Single replacements in a minibinder against a bacterial PIN domain protein

The target is a PIN domain-containing protein from bacteria.

Target sequence: MALQEEMTEKIFFDTSAIYTYINRKDPDHRRIKNIVAPFRGKFVITNYIFDEIITLVSARLGHETALYVGSILRNSPQIENIWVTQNDEAEAWKLFVERKDKEYSFTDCTSFVVMRRIGIKKSLALDGHFRQEGFEG

Starting minibinder: MTKEELIKKIEKILKKEKFKVSREDVVDLVDSLLQSLDYIEENGIIPIKFDVVVIFQDLPDKEKKRIYKFFDENFDKFIELAKEVRKQ

Predicted complex (target, then binder):
Amino acid sequence: MALQEEMTEKIFFDTSAIYTYINRKDPDHRRIKNIVAPFRGKFVITNYIFDEIITLVSARLGHETALYVGSILRNSPQIENIWVTQNDEAEAWKLFVERKDKEYSFTDCTSFVVMRRIGIKKSLALDGHFRQEGFEG
Amino acid sequence: MTKEELIKKIEKILKKEKFKVSREDVVDLVDSLLQSLDYIEENGIIPIKFDVVVIFQDLPDKEKKRIYKFFDENFDKFIELAKEVRKQ
């Protein structure tokens, strides 16, 4: 039992992929659903991803949808919520400054710093930013 | 029970509760419930709950609140009905 728990696969769940999954009208919806639905490991988000996705869902799909999505993200045992620390934010700022030609959002930079800190290499995202920074997915 | 019988039964349940849902919405919900049975080792509920968001995203906010609550309160009932299809 303990050995199987140590081999639980983790994938970082970016705002773009979460929104694409829940927005049926997105042209990539089916592709993202086909990745998410069979996945047996843990999805990882940060408090910055949570803020970004809830704000976006509230604006695009309404307050009640945002409440329900938020409840799923906060309470599901398949979602691992990681806090962005002050050190993470400082390192993310340095990265944001250094990668001025990459058009990363600050949230992207916090995601990259957290992923490196906790050792997650795989990401689920729609744009190429995670791959540009050397992550898989 | 057949998949078609499950669709009709869930459609009847939702219409009894006065939800204005299309047959297509009910078919999608049934498909999601059946797929959830294939992945029920860590509750299997994340994909189905997100699918509920997807399926009913065009309802007015008051109806979304009502159907989300109804689904959460009756989740076990829906899963047990879906299991009856798998027994066939």

Nothing here is measured: the structures are predictions, and every effect on binding is a judgment based on how a computer model rates the interface.

The first mutant, Q57K, is a far poorer predicted binder than the starting design. Q57 sits in a binder loop and hydrogen bonds to the backbone of target I22. With lysine there, the model cannot place the binder with confidence, so there are no new contacts to interpret. Losing the amide may matter, as may bringing a positive charge near target R24 and K25. The starting design remains the current lead.

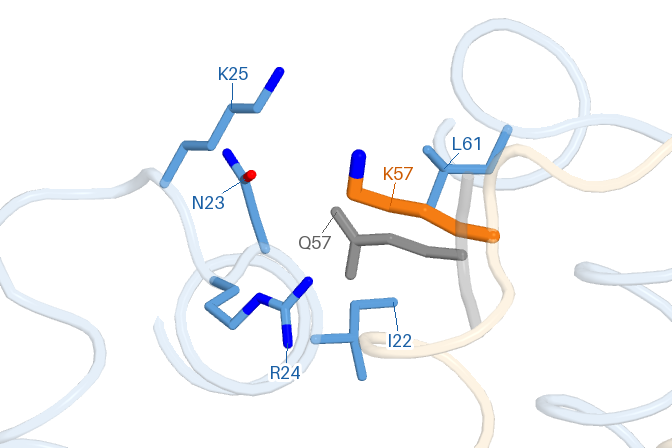
Q57K near target I22, N23, R24, K25 and L61, with the old side chain in gray, the new one in orange and target residues in blue. Only one of the repeated predictions is pictured each time, with dashes for its possible hydrogen bonds; the discussion ignores those that don't recur across predictions.

K64M, in the binder's fourth helix, is computed to be unfavorable. The lysine hydrogen bonds to target T65 and to the backbone of target L61, while methionine only grazes T65. Methionine has a similar reach but no amino group to donate hydrogen bonds, which probably accounts for the loss.

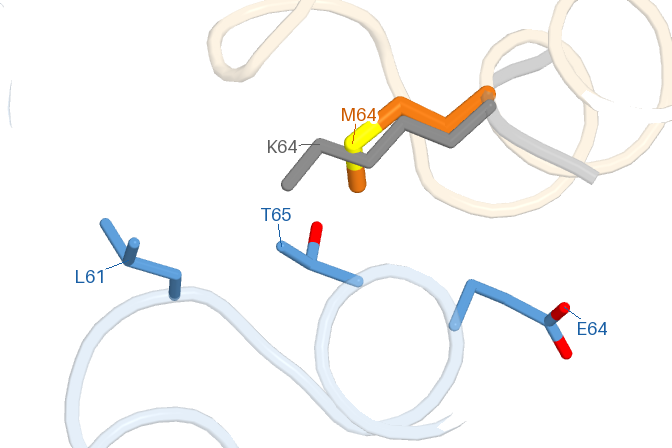
K64M with target L61, E64 and T65.

Putting aspartate at binder position 57, Q57D, gives a poorer predicted binder. The hydrogen bond to the target's I22 backbone disappears, leaving a glancing contact with target L61. Aspartate is shorter than glutamine and normally cannot donate a hydrogen bond. Since both charges have now fared worse here, the neutral amide looks like the useful feature.

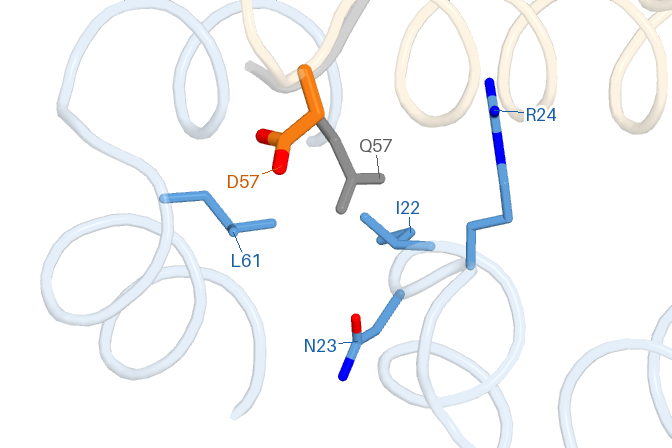
Q57D with target I22, N23, R24 and L61.

The replacement D72E in the fourth helix is computed to be unfavorable. Binder D72 both rests against target Y68 and hydrogen bonds to it. Glutamate keeps the touch but loses the bond, and the binder's own Y68 stops packing against target T65. The charge is unchanged, so the extra methylene group may simply put the carboxylate in the wrong place.

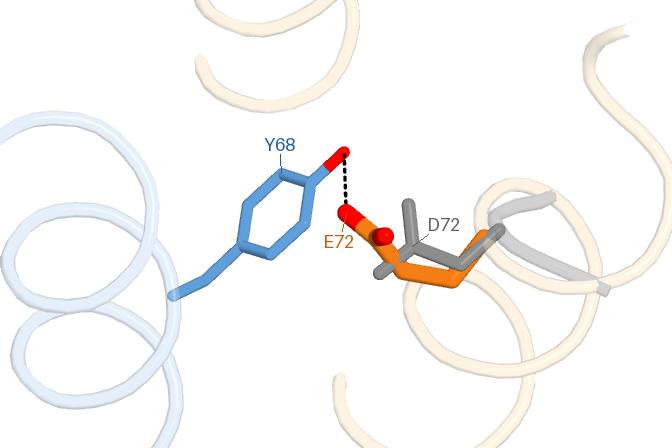
D72E beside target Y68.

With K64L, the result is a poorer predicted binder than the current lead. Leucine leans against target Y68 but gives up the lysine's hydrogen bonds to target L61 and T65. Binder S32 gains a hydrogen bond to target K33, while binder V53, V54 and K65 lose contact with target V69, H29 and E64, respectively. Together with the methionine mutant, this suggests that nonpolar contact is no substitute for the lysine's polar tip.

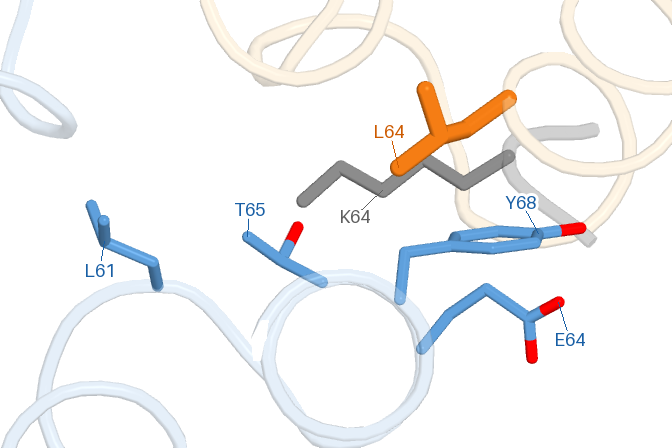
K64L with target L61, E64, T65 and Y68.

Next comes Q57W, which is computed to be unfavorable. The tryptophan lies against target I22, N23 and L61, but the hydrogen bond to the I22 backbone is gone, and binder V53 loses touch with target V69. Covering more surface does not appear to make up for a well-placed amide. The starting design is still the current lead.

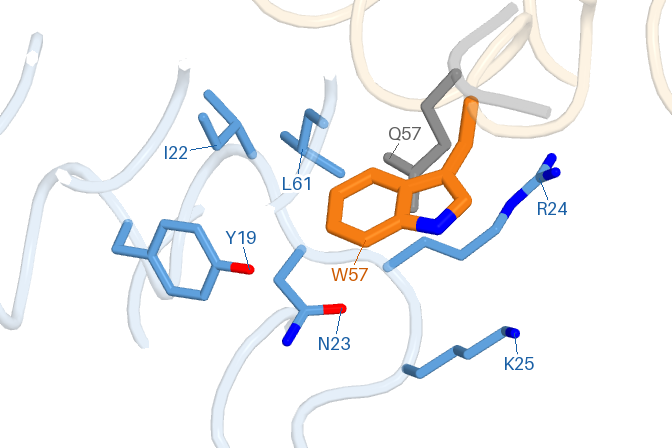
Q57W among target Y19, I22, N23, R24, K25 and L61.

I46W, in the binder's third helix, is a far better predicted binder. Isoleucine touches target S76, Q78 and I79. Tryptophan keeps those neighbors, reaches on to target F13, Y21, V36, F43 and I72, and hydrogen bonds to Q78. The likely explanation is that the indole fills a roomy aromatic and aliphatic pocket that isoleucine only begins to enter, while still offering a polar group at the rim.

The adjoining binder loop adjusts as well. N43 gains hydrogen bonds to target Q78 and the backbone of target F39, and E42 meets target R40, although binder Y39 and P47 lose contact with target P38 and A37, respectively. The I46W mutant becomes the current lead.

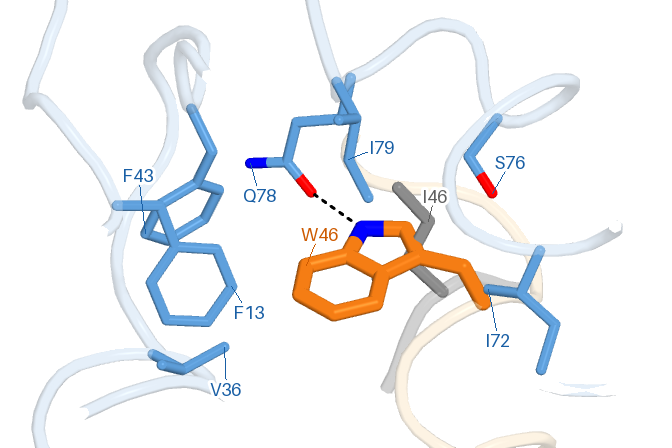
I46W with target F13, V36, F43, I72, S76, Q78 and I79.

Added to that design, I55M is computed to be favorable. Binder I55, in the third helix, hydrogen bonds through its backbone to target R24, whereas methionine only brushes that residue, so the direct contacts do not explain the gain. Nearby, binder Q57 picks up hydrogen bonds to target N23 and the R24 backbone. Contact with target R40 passes from binder D38 and E42 to binder Y39, and the salt bridge from binder D28 to target R24 is lost. Perhaps the unbranched methionine lets the Q57 loop settle more comfortably. The current lead now carries I46W and I55M.

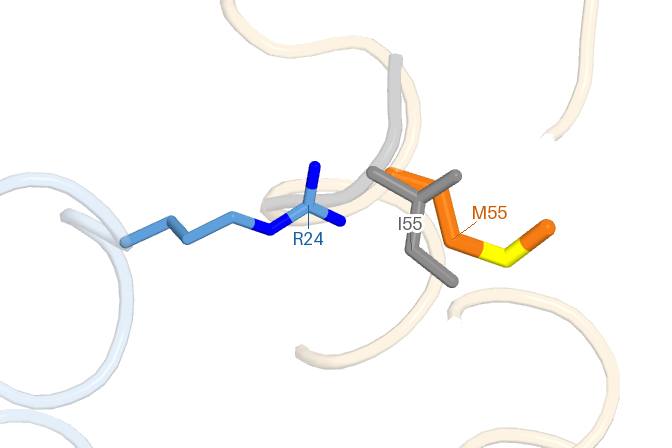
I55M beside target R24.

The D72S mutant is a poorer predicted binder than this new lead. Serine hardly reaches target Y68, and the aspartate's hydrogen bond is lost. The backbone of binder K49 gains a bond to that tyrosine, while binder V53 comes away from target V69. With both a longer and a smaller side chain faring worse, aspartate seems to have the geometry this contact needs.

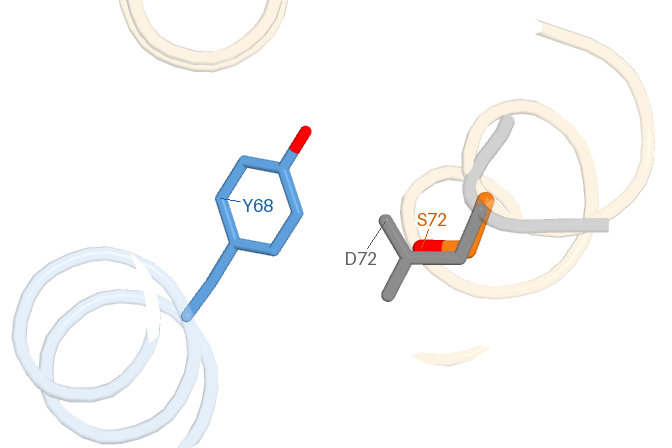
D72S beside target Y68.

In the binder's second helix, S32Y is computed to be strongly unfavorable. Serine makes only a faint contact with target K33, and tyrosine finds no consistent partner on the target. Binder Y39 gains contacts with target G41 and Q78, and binder E42 forms a salt bridge with target R40. However, binder W46 loses target F13 and Y21, and binder N43 no longer rests against target Q78. The bulky ring may shift the binder enough to loosen the tryptophan in its pocket.

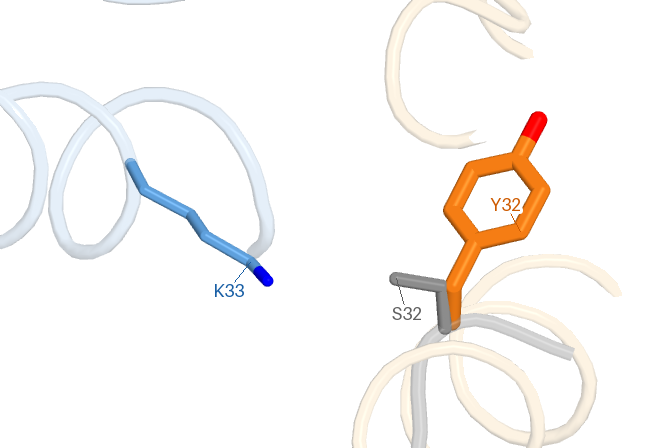
S32Y near target K33.

D28F, a turn away in the same helix, yields a poorer predicted binder. In the current lead, the aspartate is just within reach of target R30 and K33. Phenylalanine sits against K33, and binder Y39, E42 and N43 gain contacts with target A37, R40 and F39, respectively. Those additions do not explain the decline. A plausible cause is the removal of a negative charge facing a basic patch.

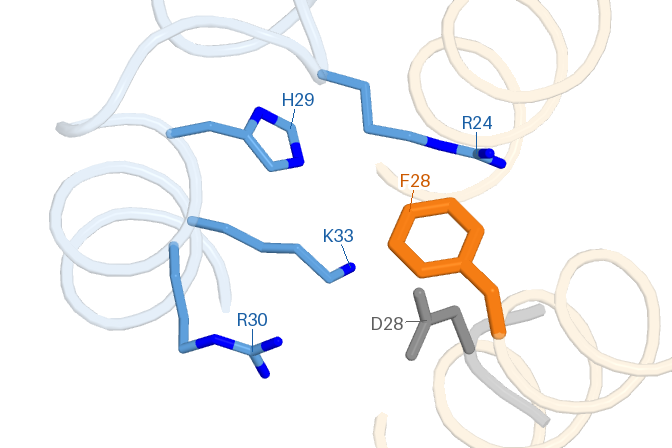
D28F with target R24, H29, R30 and K33.

N43S, in the loop before the binder's third helix, is computed to be favorable. Asparagine at this stage simply rests against target Q78. Serine keeps that contact and adds a hydrogen bond from its backbone to target S76. Binder Y39 now touches target Q78 and hydrogen bonds to the backbone of target R40, and binder D28 forms a salt bridge with target K33. The smaller side chain may let the loop fit more closely. N43S joins I46W and I55M in the current lead.

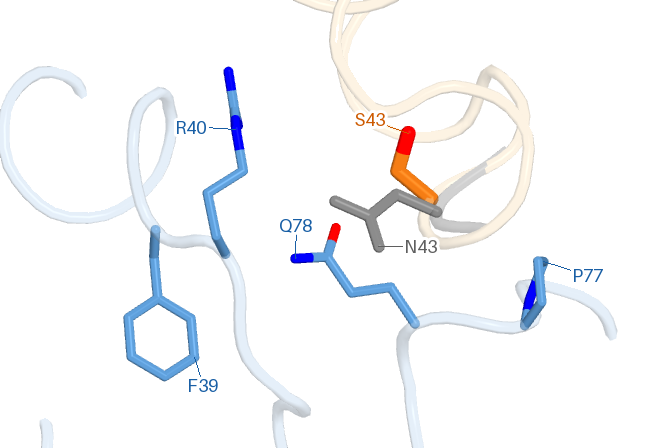
N43S with target F39, R40, P77 and Q78.

Next door in the binder loop, E42F makes a poorer predicted binder. E42 shares a backbone-to-backbone hydrogen bond with target Q78, whereas phenylalanine lies against target R40 without that bond. The backbone of binder P47 gains a hydrogen bond to target Y21, but binder Y39 loses its new contacts with R40 and Q78, and the salt bridge between binder D28 and target K33 breaks. The ring probably draws the loop out of its close fit.

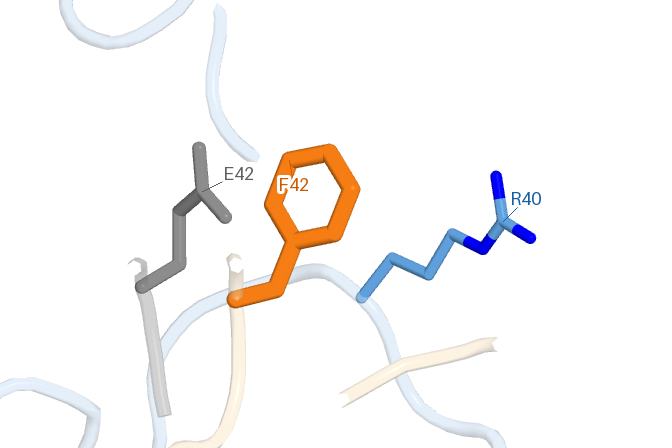
E42F beside target R40.

The replacement D61H in the binder's fourth helix is computed to be highly unfavorable. Aspartate nestles against target G62 and E64 and hydrogen bonds to the backbone of target H63 and E64. This resembles a helix cap, in which a carboxylate accepts bonds from exposed backbone NH groups at the start of a helix. Histidine only touches E64, and presumably fits that role badly. Farther off, binder D28 loses its salt bridge to target K33, and binder E42 its backbone bond to target Q78.

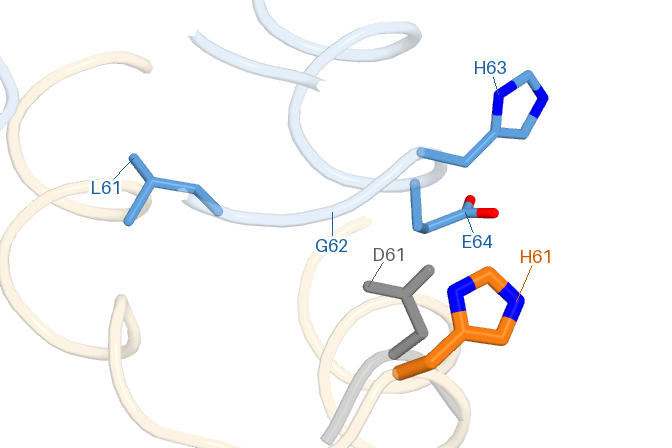
D61H with target L61, G62, H63 and E64.

L37K, in the binder's second helix, is computed to be about neutral. Neither leucine nor lysine makes a lasting contact with the target, which may explain the tolerance. Binder Y39 and S43 lose some contact with target Q78, as does binder Q57 with target N23, without an evident cost. The replacement is not carried forward.

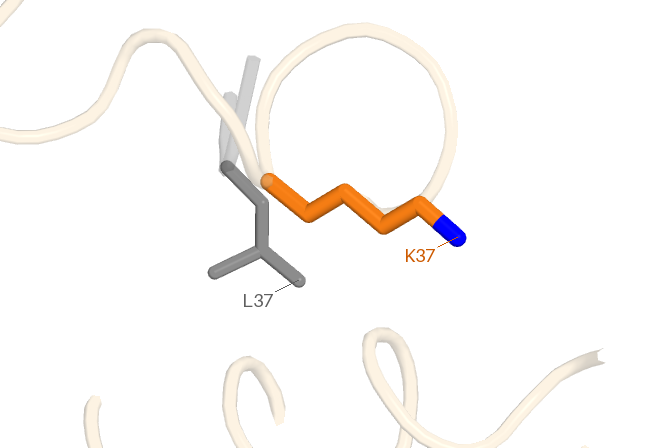
L37K, with no target residue close enough to be drawn.

Reversing a charge with D58R gives a much poorer predicted binder. D58, in the binder loop beside Q57, forms a salt bridge with target K25. Arginine still touches that lysine, but now sets one positive charge beside another, and repulsion is the likely problem. Binder D28 also switches from target K33 to R24, and binder Y39 and E42 lose their hydrogen bonds to target R40 and Q78, though binder P47 gains one to target Y21.

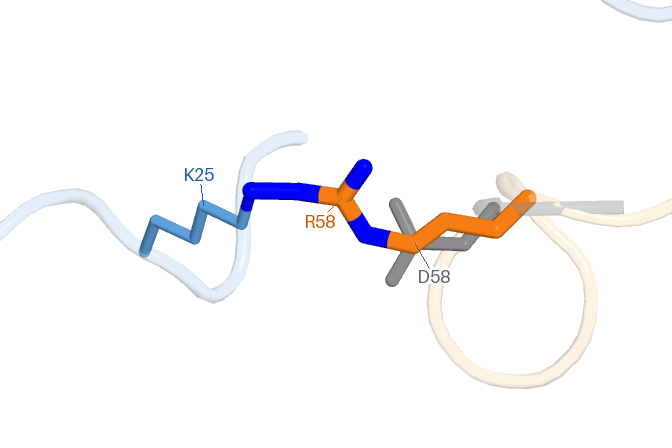
D58R beside target K25.

D58E is about as good a predicted binder as the current lead. Glutamate preserves the salt bridge to target K25. There are small shifts nearby: binder D61 touches target H63 and moves close to the like-charged target E64, and binder V54 loses its backbone bond to target R24. Charge seems to matter more than length at position 58, perhaps because the lysine partner is flexible. The current lead keeps its aspartate.

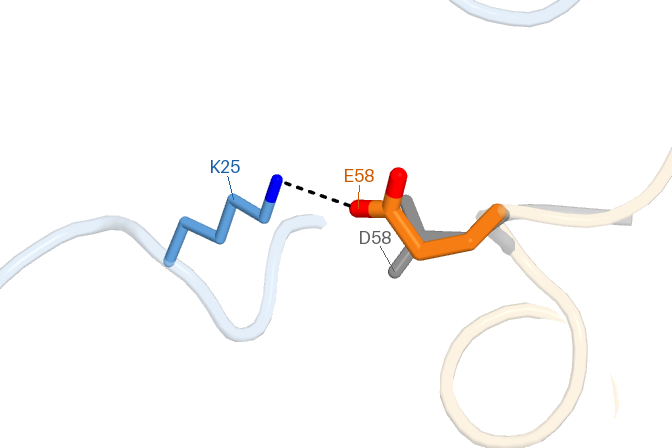
D58E beside target K25.

The best design overall carries N43S, I46W and I55M. It is a far better predicted binder than the starting design, and its interface is modelled with confidence.

Final sequence: MTKEELIKKIEKILKKEKFKVSREDVVDLVDSLLQSLDYIEESGIWPIKFDVVVMFQDLPDKEKKRIYKFFDENFDKFIELAKEVRKQ

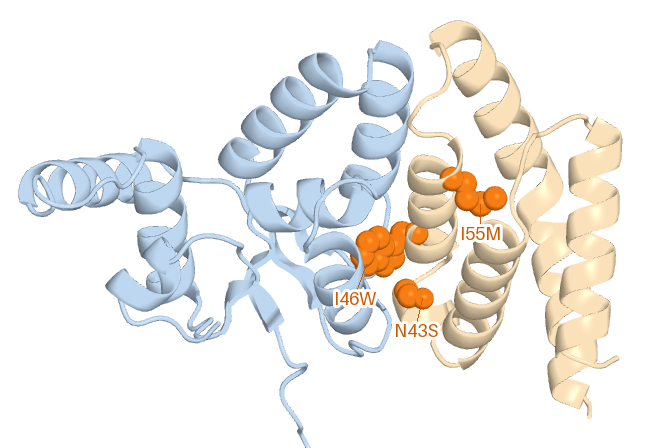
The whole final complex, with the target in pale blue, the binder in pale orange and the side chains that differ from the start as orange spheres.

The predictions favor a binder anchored by its third helix. Tryptophan at position 46 brings the largest computed gain, in the pocket lined by target F13, Y21, V36, F43, I72 and I79. Beside it, binder F50, V53 and V54 cover the surface around target I22 and V69, though replacements at those positions are untested. Serine is preferred to asparagine at binder position 43, and methionine to isoleucine at 55, possibly because they help the neighboring loops settle.

Around that core, the predictions favor specific polar side chains on the binder: glutamine at 57 for the target's I22 to R24 stretch, either acid at 58 for target K25, aspartate at 61 for the backbone of target H63 and E64, lysine at 64 for target L61 and T65, and aspartate at 72 for target Y68. They also favor keeping binder D28 opposite target R30 and K33, and binder E42 alongside target Q78. They argue against a positive charge at binder position 57 or 58, a bulky ring at 32, and trading these polar side chains for nonpolar or aromatic ones.